# An antibody Fv against a bacterial plasmid stabilization protein

The target, a bacterial plasmid stabilization protein: MNKLVLSPSFRKAYKKIVGKIPLLQEQIDSSIKLLEKDIYDVKLKTHKLSGDLLGCYACSCGYDCRIIFTVEENNNNQTILLITIGTHDEVY

The starting Fv, numbered sequentially along each chain: VH: EVQLVESGPGLVKPSETLSLTCTVSRFSSGSYLDTWIRQPPGKGLEWIGGIHYNGTIQYSSWAKSRVTISVDTSKNQFSLKLSSVTAADTAVYYCAREEKDPETDDIKSFLWGQGTLVTVSS VL: DIQMTQSPSSLSASVGDRVTITCQSIKSSEYLRVGWYQQKPGKAPKLLIYEASKLYSGVPSRFSGSGSGTDFTLTISSLQPEDFATYYCAGRLSGLPIFTFGQGTKVEIK

A model of the two together, with the target as the first chain:
């Protein structure tokens, strides 16, 4: 199991999008659980970001919803810092 | 070239189940959404429901109690079952796949099948 | 479900005319996405505009979309003979596979 760390910015963005689209909460929570198991699960469509977001990853948490995160690897586990969540325009 | 083909019986008796399958000719590598839409003769487009590549399903409010959408990813197919049909369910049924670029969210393709008429009649 | 109200239901126009079709959602959301579709008789619809104003690949530049909040517009700057068709707006909600069509607008030859 990967270690998850939820940043303050992620917590704020999560409350916003779930408040506006309550039905999306289950998809978001499912994606977070998949990140805990394997960041490269096929459902996540995880990819590295470039440009201003160098060193970050994005994964899917709904059709046009993504979670932005970073990964710190060690011998046994990965630590995943959740940075933000939202639509393409919100996170880029 | 990507093509979508609807298949299934063109005639269904009242109270029975309408069953259609959409076959997509090429596997999608990106983010995609599969959708069923119908059009009664002489009327407008009516969304039935859709399924994401991640398995998430949504149905229109009128369809929830009667519709099941399912997927066979190994055959690149998705299916529609509509139970307890009446004459009001006579329509051309379309399947569609929308595929997005995972980085830009631009729509790479939004392709529709040619449509298949399903008639509900005794 | 999203509710989209489209107007007019039909219009008559001549080649070269500027045509404007409107679509209205009941409530505003920053997560509402609006698209425009063209359908000719006996054919499947095809996408013209997505996310209110983005032109789909291969669609002529005479088609444009605008709007935000609750009000959205499709404009054909100079109507061509191949543009006589029925046009639909559709509303979508980000993150969900929700898709709701307006009633359609038939554009006919005057």
């Amino acid at each position: 199991m990967n270690k998850l760390v939820l940043s303050p910015s992620f917590r704020k963005a999560y409350k916003k999008i779930v408040g506006k689209i309550p039905l999306l909460q289950e998809q978001i929570d499912s994606s977070i659980k998949l990140l805990e198991k394997d960041i490269y699960d096929v459902k996540l469509k995880t990819h590295k970001l470039s440009g201003d977001l160098l060193g970050c990853y994005a994964c899917s948490c709904g059709y046009d919803c993504r979670i932005i995160f970073t990964v710190e690897e060690n011998n046994n586990n990965q630590t995943i810092l959740l940075i933000t969540i939202g639509t393409h325009d919100e996170v880029y | 070239e990507v093509q979508l083909v609807e298949s299934g019986p063109g005639l269904v008796k009242p109270s029975e189940t309408l069953s259609l399958t959409c076959t997509v000719s090429r596997f999608s590598s990106g983010s995609y959404l599969d959708t069923w839409i119908r059009q009664p003769p002489g009327k407008g487009l009516e969304w039935i429901g859709g399924i994401h590549y991640n398995g998430t399903i949504q149905y229109s409010s009128w369809a929830k109690s009667r519709v099941t959408i399912s997927v066979d990813t190994s055959k690149n197919q998705f299916s529609l079952k509509l139970s307890s049909v009446t004459a009001a369910d006579t329509a051309v049924y379309y399947c569609a796949r929308e595929e997005k670029d995972p980085e830009t969210d631009d729509i790479k393709s939004f392709l529709w099948g040619q449509g298949t008429l399903v008639t509900v009649s005794s | 479900d999203i509710q989209m109200t489209q107007s007019p239901s039909s219009l008559s126009a001549s080649v070269g005319d500027r045509v404007t079709i409107t679509c209205q959602s009941i409530k505003s959301s920053e997560y509402l996405r609006v698209g425009w579709y063209q359908q000719k008789p006996g054919k499947a619809p095809k996408l013209l505009i997505y996310e209110a104003s983005k032109l789909y690949s291969g669609v002529p530049s005479r088609f444009s979309g605008s709007g935000s909040g609750t009000d959205f517009t499709l404009t054909i700057s100079s109507l061509q003979p191949e543009d006589f068709a029925t046009y639909y707006c559709a509303g979508r909600l980000s993150g969900l596979p929700i898709f709701t069509f307006g009633q359609g607008t038939k554009v006919e030859i005057k």

All structures and binding effects described here were computed, not measured.

## Light Y31 and the surrounding loops

We began with light Y31L and S94G. The tyrosine had rested against target I17, K20, I21, T87 and E90, hydrogen-bonding to the last, while the serine bonded to target D64. The variant ranked worse and had no reliable pose. Both hydroxyls were gone, so lost hydrogen bonds were a plausible cause.

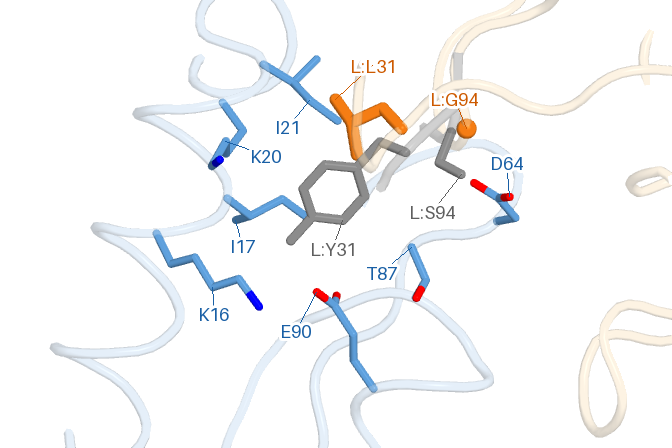
Light Y31L and S94G overlaid on the earlier pose near target I21, D64 and E90, with old side chains gray, new ones orange and target residues blue. Each close-up shows one of several predicted models, with close polar atoms joined by dashes; the description keeps to bonds found in a majority of the models.

Next came heavy T56S and D105N. T56 had hydrogen-bonded to target Q27, and D105 had formed a salt bridge with target R66 while leaning on H88. Predicted affinity was lower, with the placement uncertain. Asparagine keeps aspartate's shape without its charge, which may have mattered beside an arginine.

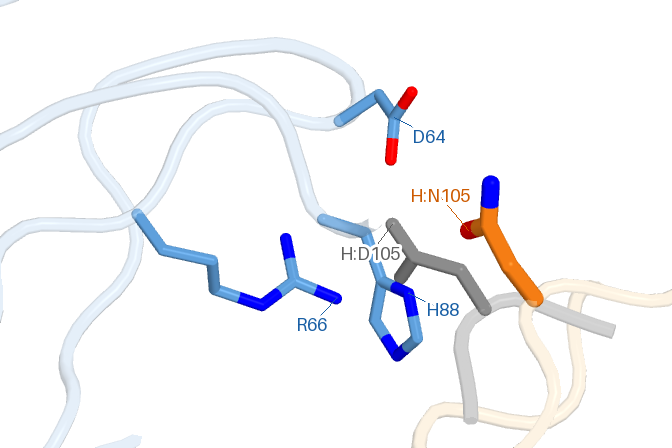
Heavy D105N with target D64, R66 and H88.

The third step paired heavy L33V, at a residue touching target Y63, with light Y31I, back at the I21 and E90 patch. This was expected to be a weaker binder, and no clear pose emerged. Both replacements were smaller and may have left gaps.

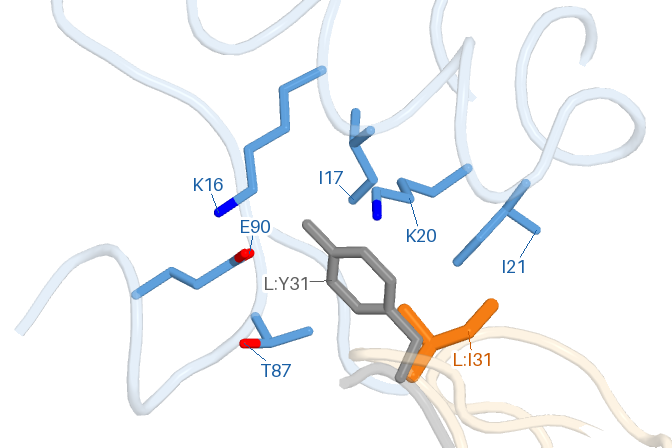
Light Y31I overlaid on the earlier pose near target K20, I21 and E90.

Light Y31L then returned alongside heavy E98A, E103D and T104S. E98 had hydrogen-bonded to target Y63, the E103 backbone had bonded to target H88, and T104 had only grazed that histidine. Together they were predicted to diminish binding, leaving the complex ill-defined. Three setbacks now shared the loss of light Y31, which was suggestive, although it never changed alone.

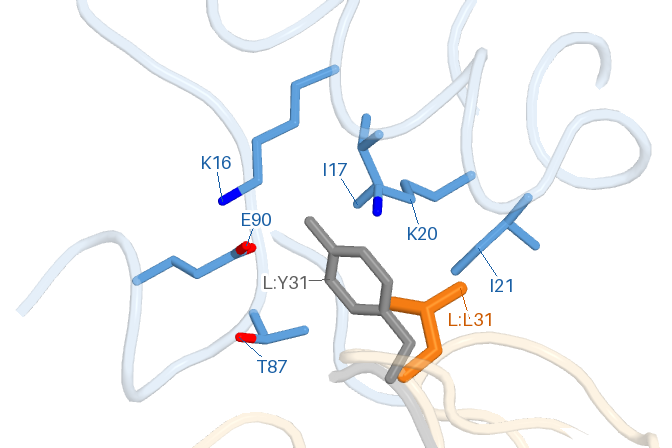
Light Y31L overlaid on the earlier pose beside target I17, I21, T87 and E90.

## The hydrophobic patch and target Y63

In step five, light S94Y replaced the hydrogen-bond partner of target D64, and light L96K replaced a leucine nestled against target I21, L23 and L24. The pair ranked worse, without a dependable structure. A charge would sit poorly among those nonpolar side chains, and the tyrosine may have been too bulky.

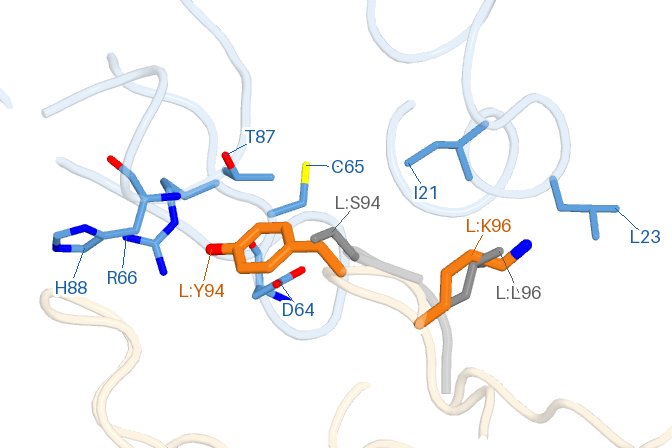
Light L96K and S94Y overlaid on the earlier pose near target I21, L23 and D64.

Step six combined light L96A, at the same patch, with heavy L33W, N54F and K100T. Heavy L33 and K100 had flanked target Y63, and N54 had hydrogen-bonded to target Q27. Predicted affinity fell, and the pose was unresolved. Crowding by two new rings or lost leucine packing could each have contributed.

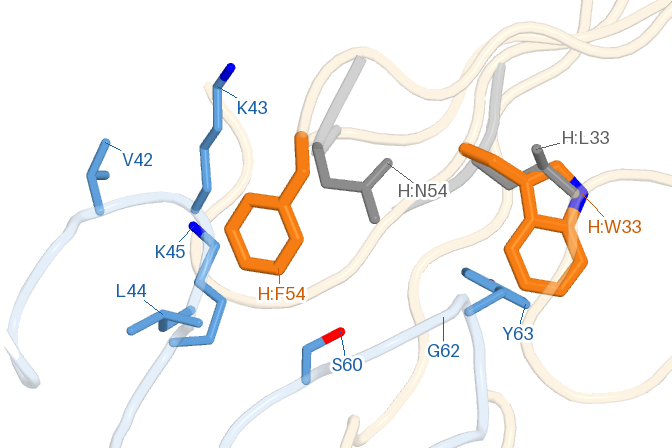
Heavy N54F and L33W overlaid on the earlier pose near target K45, S60 and Y63.

We came next to heavy S31T and K100R. The serine had just brushed target Y63, while the lysine lay against it. These mutations were predicted to boost binding, and both were carried forward. R100 stayed on Y63, and T31 reached target K45, perhaps helped by its extra methyl group. Heavy Y53 also gained contact with target K43, though heavy E98 let go of Y63. Neither mutation could be credited separately.

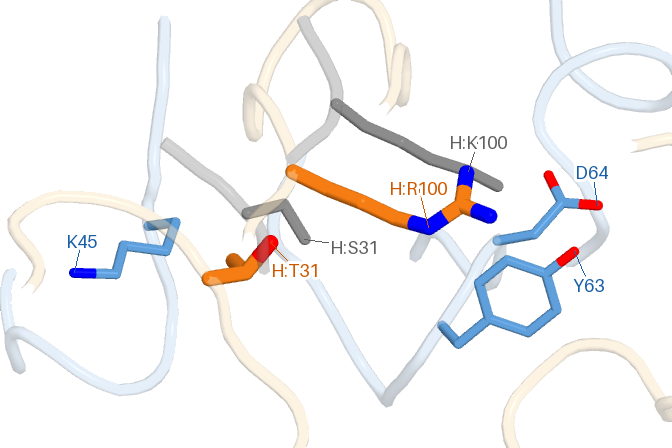
Heavy K100R and S31T with target K45, Y63 and D64.

On that background came heavy L33I and D106R, at positions that now had no consistent contact with the target. Against the best design so far, this ranked far worse and could not be placed with confidence. Direct contacts offered no explanation.

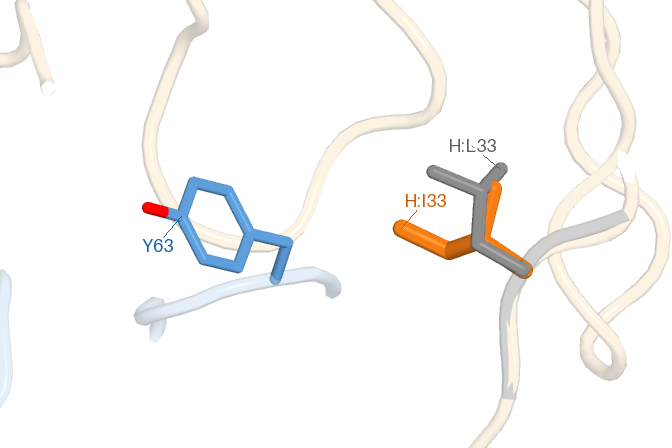
Heavy L33I overlaid on the earlier pose beside target Y63.

## Around target D64 and R66

Step nine brought heavy P102A together with light Y31Q, R33K and S94G. The proline's backbone had bonded to target R66, and Y31 still covered the I21 and E90 patch. Light R33 had held target D64 by a salt bridge, and S94 by a hydrogen bond. The result was expected to be a much weaker binder, with no trustworthy pose. Disturbing both D64 partners while removing the aromatic ring may have been too much.

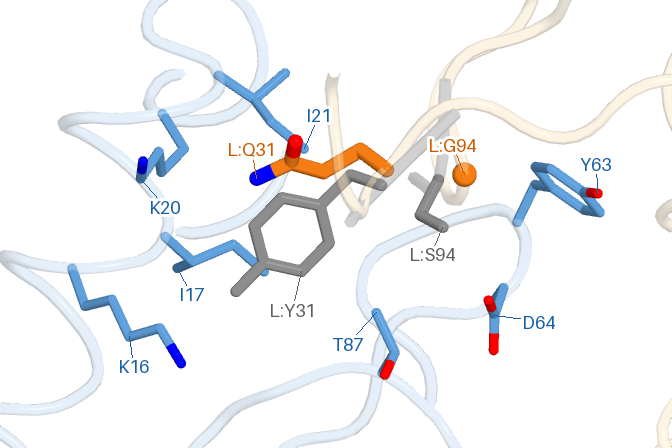
Light Y31Q and S94G overlaid on the earlier pose near target K20, I21 and D64.

Heavy E103A and D105G followed. E103 had touched target H47, and D105 had paired with target R66 while lying close to the like-charged D64. Predicted affinity dropped sharply, and the binding mode became uncertain. Any relief from repulsion was apparently outweighed, perhaps by the missing salt bridge or a floppier loop.

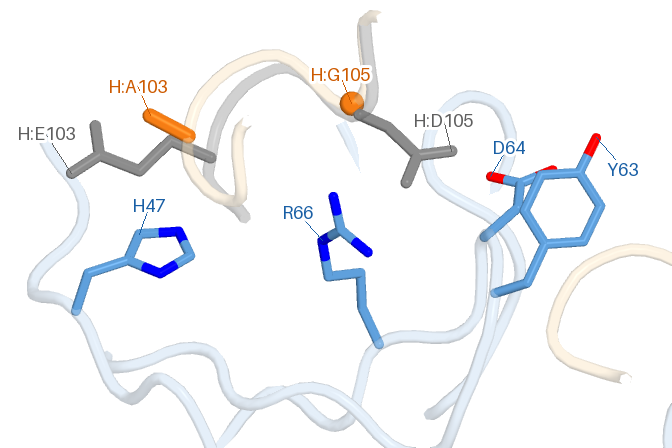
Heavy D105G and E103A overlaid on the earlier pose near target H47, D64 and R66.

Then came a single mutation, light G95S. The glycine's backbone had hydrogen-bonded to target Q27 and to the backbone of target Y63. This ranked far worse, with no convincing pose. In these surroundings, there may have been no room for even a small side chain.

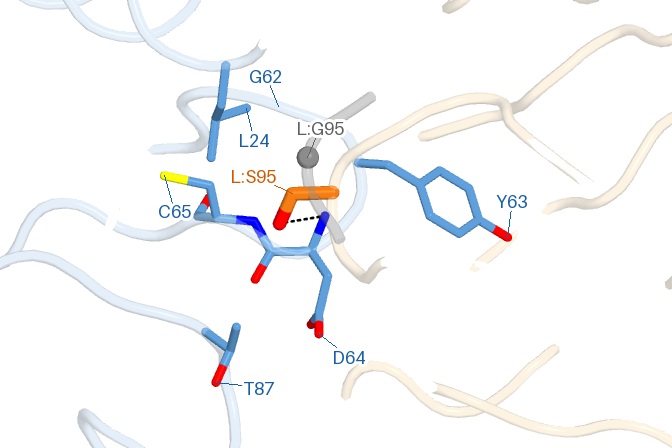
Light G95S with target L24, Y63, D64 and C65.

Step twelve combined light G95S, heavy L33I and heavy D106R with heavy H52D. The histidine had sat against target G62 and bonded to the Y63 backbone. This was expected to be a much stronger binder, and all four mutations were kept.

Heavy D52 now hydrogen-bonded to target Q27, and heavy I33 met target Y63. Light S95 tucked against target L24 and D64, bonding to the backbone of D64 and C65. Heavy T31 and Y53 found backbone bonds to target Y63 and G62, respectively, while heavy R106 made no lasting contact. Three of these mutations had fared badly before. The smaller residue at heavy 52 may have let the loops resettle to accommodate them, but H52D was never tried alone.

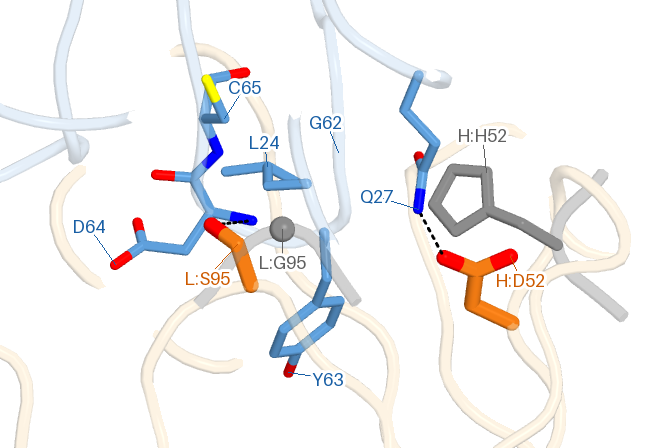
Light G95S and heavy H52D with target L24, Q27, Y63, D64 and C65.

From there we tried heavy D101S, at a residue that scarcely reached target R66, and light S95Y, replacing the serine bonded to the target's D64 and C65 backbone. The combination was predicted to diminish binding. Heavy S101 remained peripheral, while the tyrosine spread across target I17, I21 and L24 and bonded to T87 and E90. However, the serine's bonds vanished, and heavy D52 and N54 lost theirs to target Q27. The larger ring may have gained packing at the expense of polar fit.

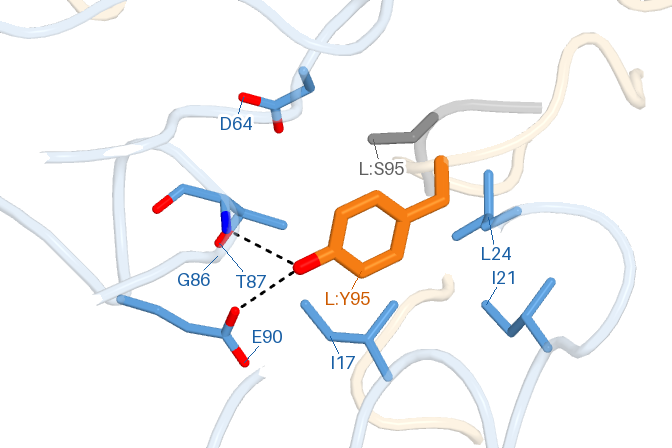
Light S95Y with target I17, I21, L24, T87 and E90.

## The heavy-chain rim, from target K45 to H88

Step fourteen introduced heavy T31K, D52E and D105E with light L93R. In that order, the old residues had contacted target Y63, Q27, H88 and I21. Predicted affinity was far lower, and no pose was credible. Every replacement was longer, so overcrowding was possible, and the arginine brought charge to a nonpolar contact.

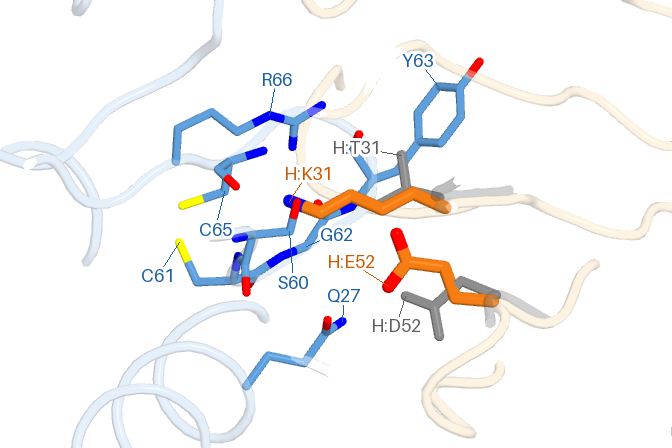
Heavy T31K and D52E overlaid on the earlier pose near target Q27, G62, Y63 and R66.

Heavy S29N and D105Y came next. The serine's backbone had bonded to target K45, while the aspartate lay against target H88, near the like-charged D89. This variant ranked far worse. Y105 hydrogen-bonded to target D64 and the Y63 backbone, but N29 hardly reached K45, and heavy T31 and Y53 lost their bonds to the target backbone. The new contacts apparently did not repay that rearrangement.

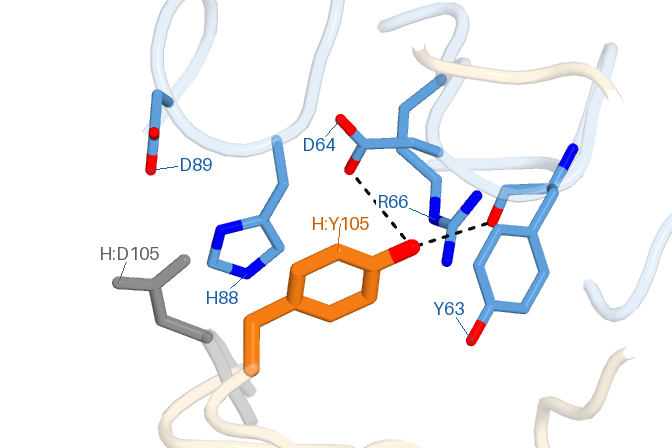
Heavy D105Y with target Y63, D64, R66, H88 and D89.

Step sixteen was heavy I107P, at a residue only fleetingly in touch with target Y63. Predicted affinity rose, and the proline was kept. It made no persistent contact itself, but heavy D105 regained its salt bridge to target R66 and added a backbone bond to H88. Heavy T31 also bonded to R66, while heavy N54 left target Q27. Proline restricts the backbone, so it may have steadied CDR-H3 in a favorable shape.

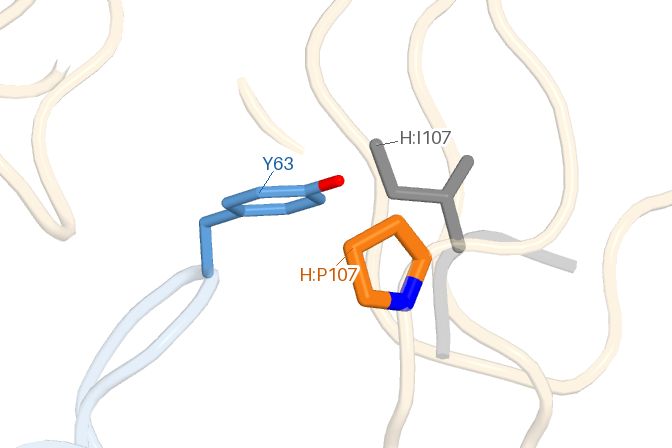
Heavy I107P with target Y63.

## The complete interface

The best design overall carried heavy S31T, L33I, H52D, K100R, D106R and I107P, plus light G95S. It ranked far better than the start, with a confidently modelled interface.

Its sequence: VH: EVQLVESGPGLVKPSETLSLTCTVSRFSSGTYIDTWIRQPPGKGLEWIGGIDYNGTIQYSSWAKSRVTISVDTSKNQFSLKLSSVTAADTAVYYCAREERDPETDRPKSFLWGQGTLVTVSS VL: DIQMTQSPSSLSASVGDRVTITCQSIKSSEYLRVGWYQQKPGKAPKLLIYEASKLYSGVPSRFSGSGSGTDFTLTISSLQPEDFATYYCAGRLSSLPIFTFGQGTKVEIK

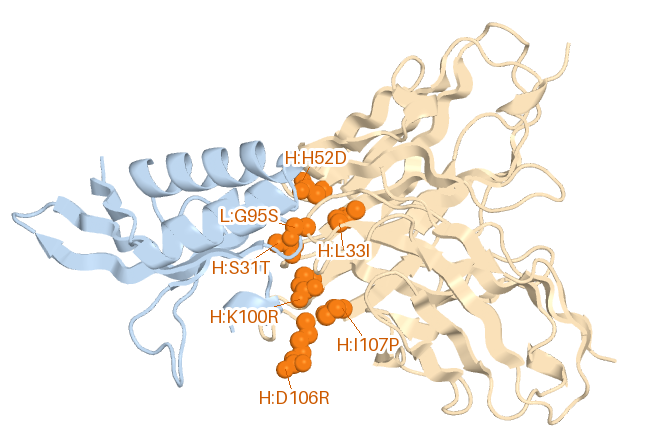
The final complex, with the target pale blue, the binder pale orange and side chains that differ from the start as orange spheres.

So what did this target want? The predictions favored surrounding target Y63 with heavy T31, I33, E98 and R100, a mix of nonpolar packing and hydrogen bonding. Target D64 took a salt bridge from heavy R100 and a hydrogen bond from light S94, while target Q27 was met by short polar residues, heavy D52 and T56. Heavy 105 suited an aspartate facing target R66 and H88, with proline nearby at 107.

On the light chain, the predictions favored leucines at 93 and 96 for the target's hydrophobic patch around I21, and tyrosine at 31 to pack there while bonding to target E90. Light 95 suited a small side chain, with serine favored only in the company of heavy I33, D52 and R106.

The changes to avoid, judging mostly from combined mutations, were charges on that hydrophobic patch, bulky residues at light 94 or 95, and replacements for light Y31 or heavy D105.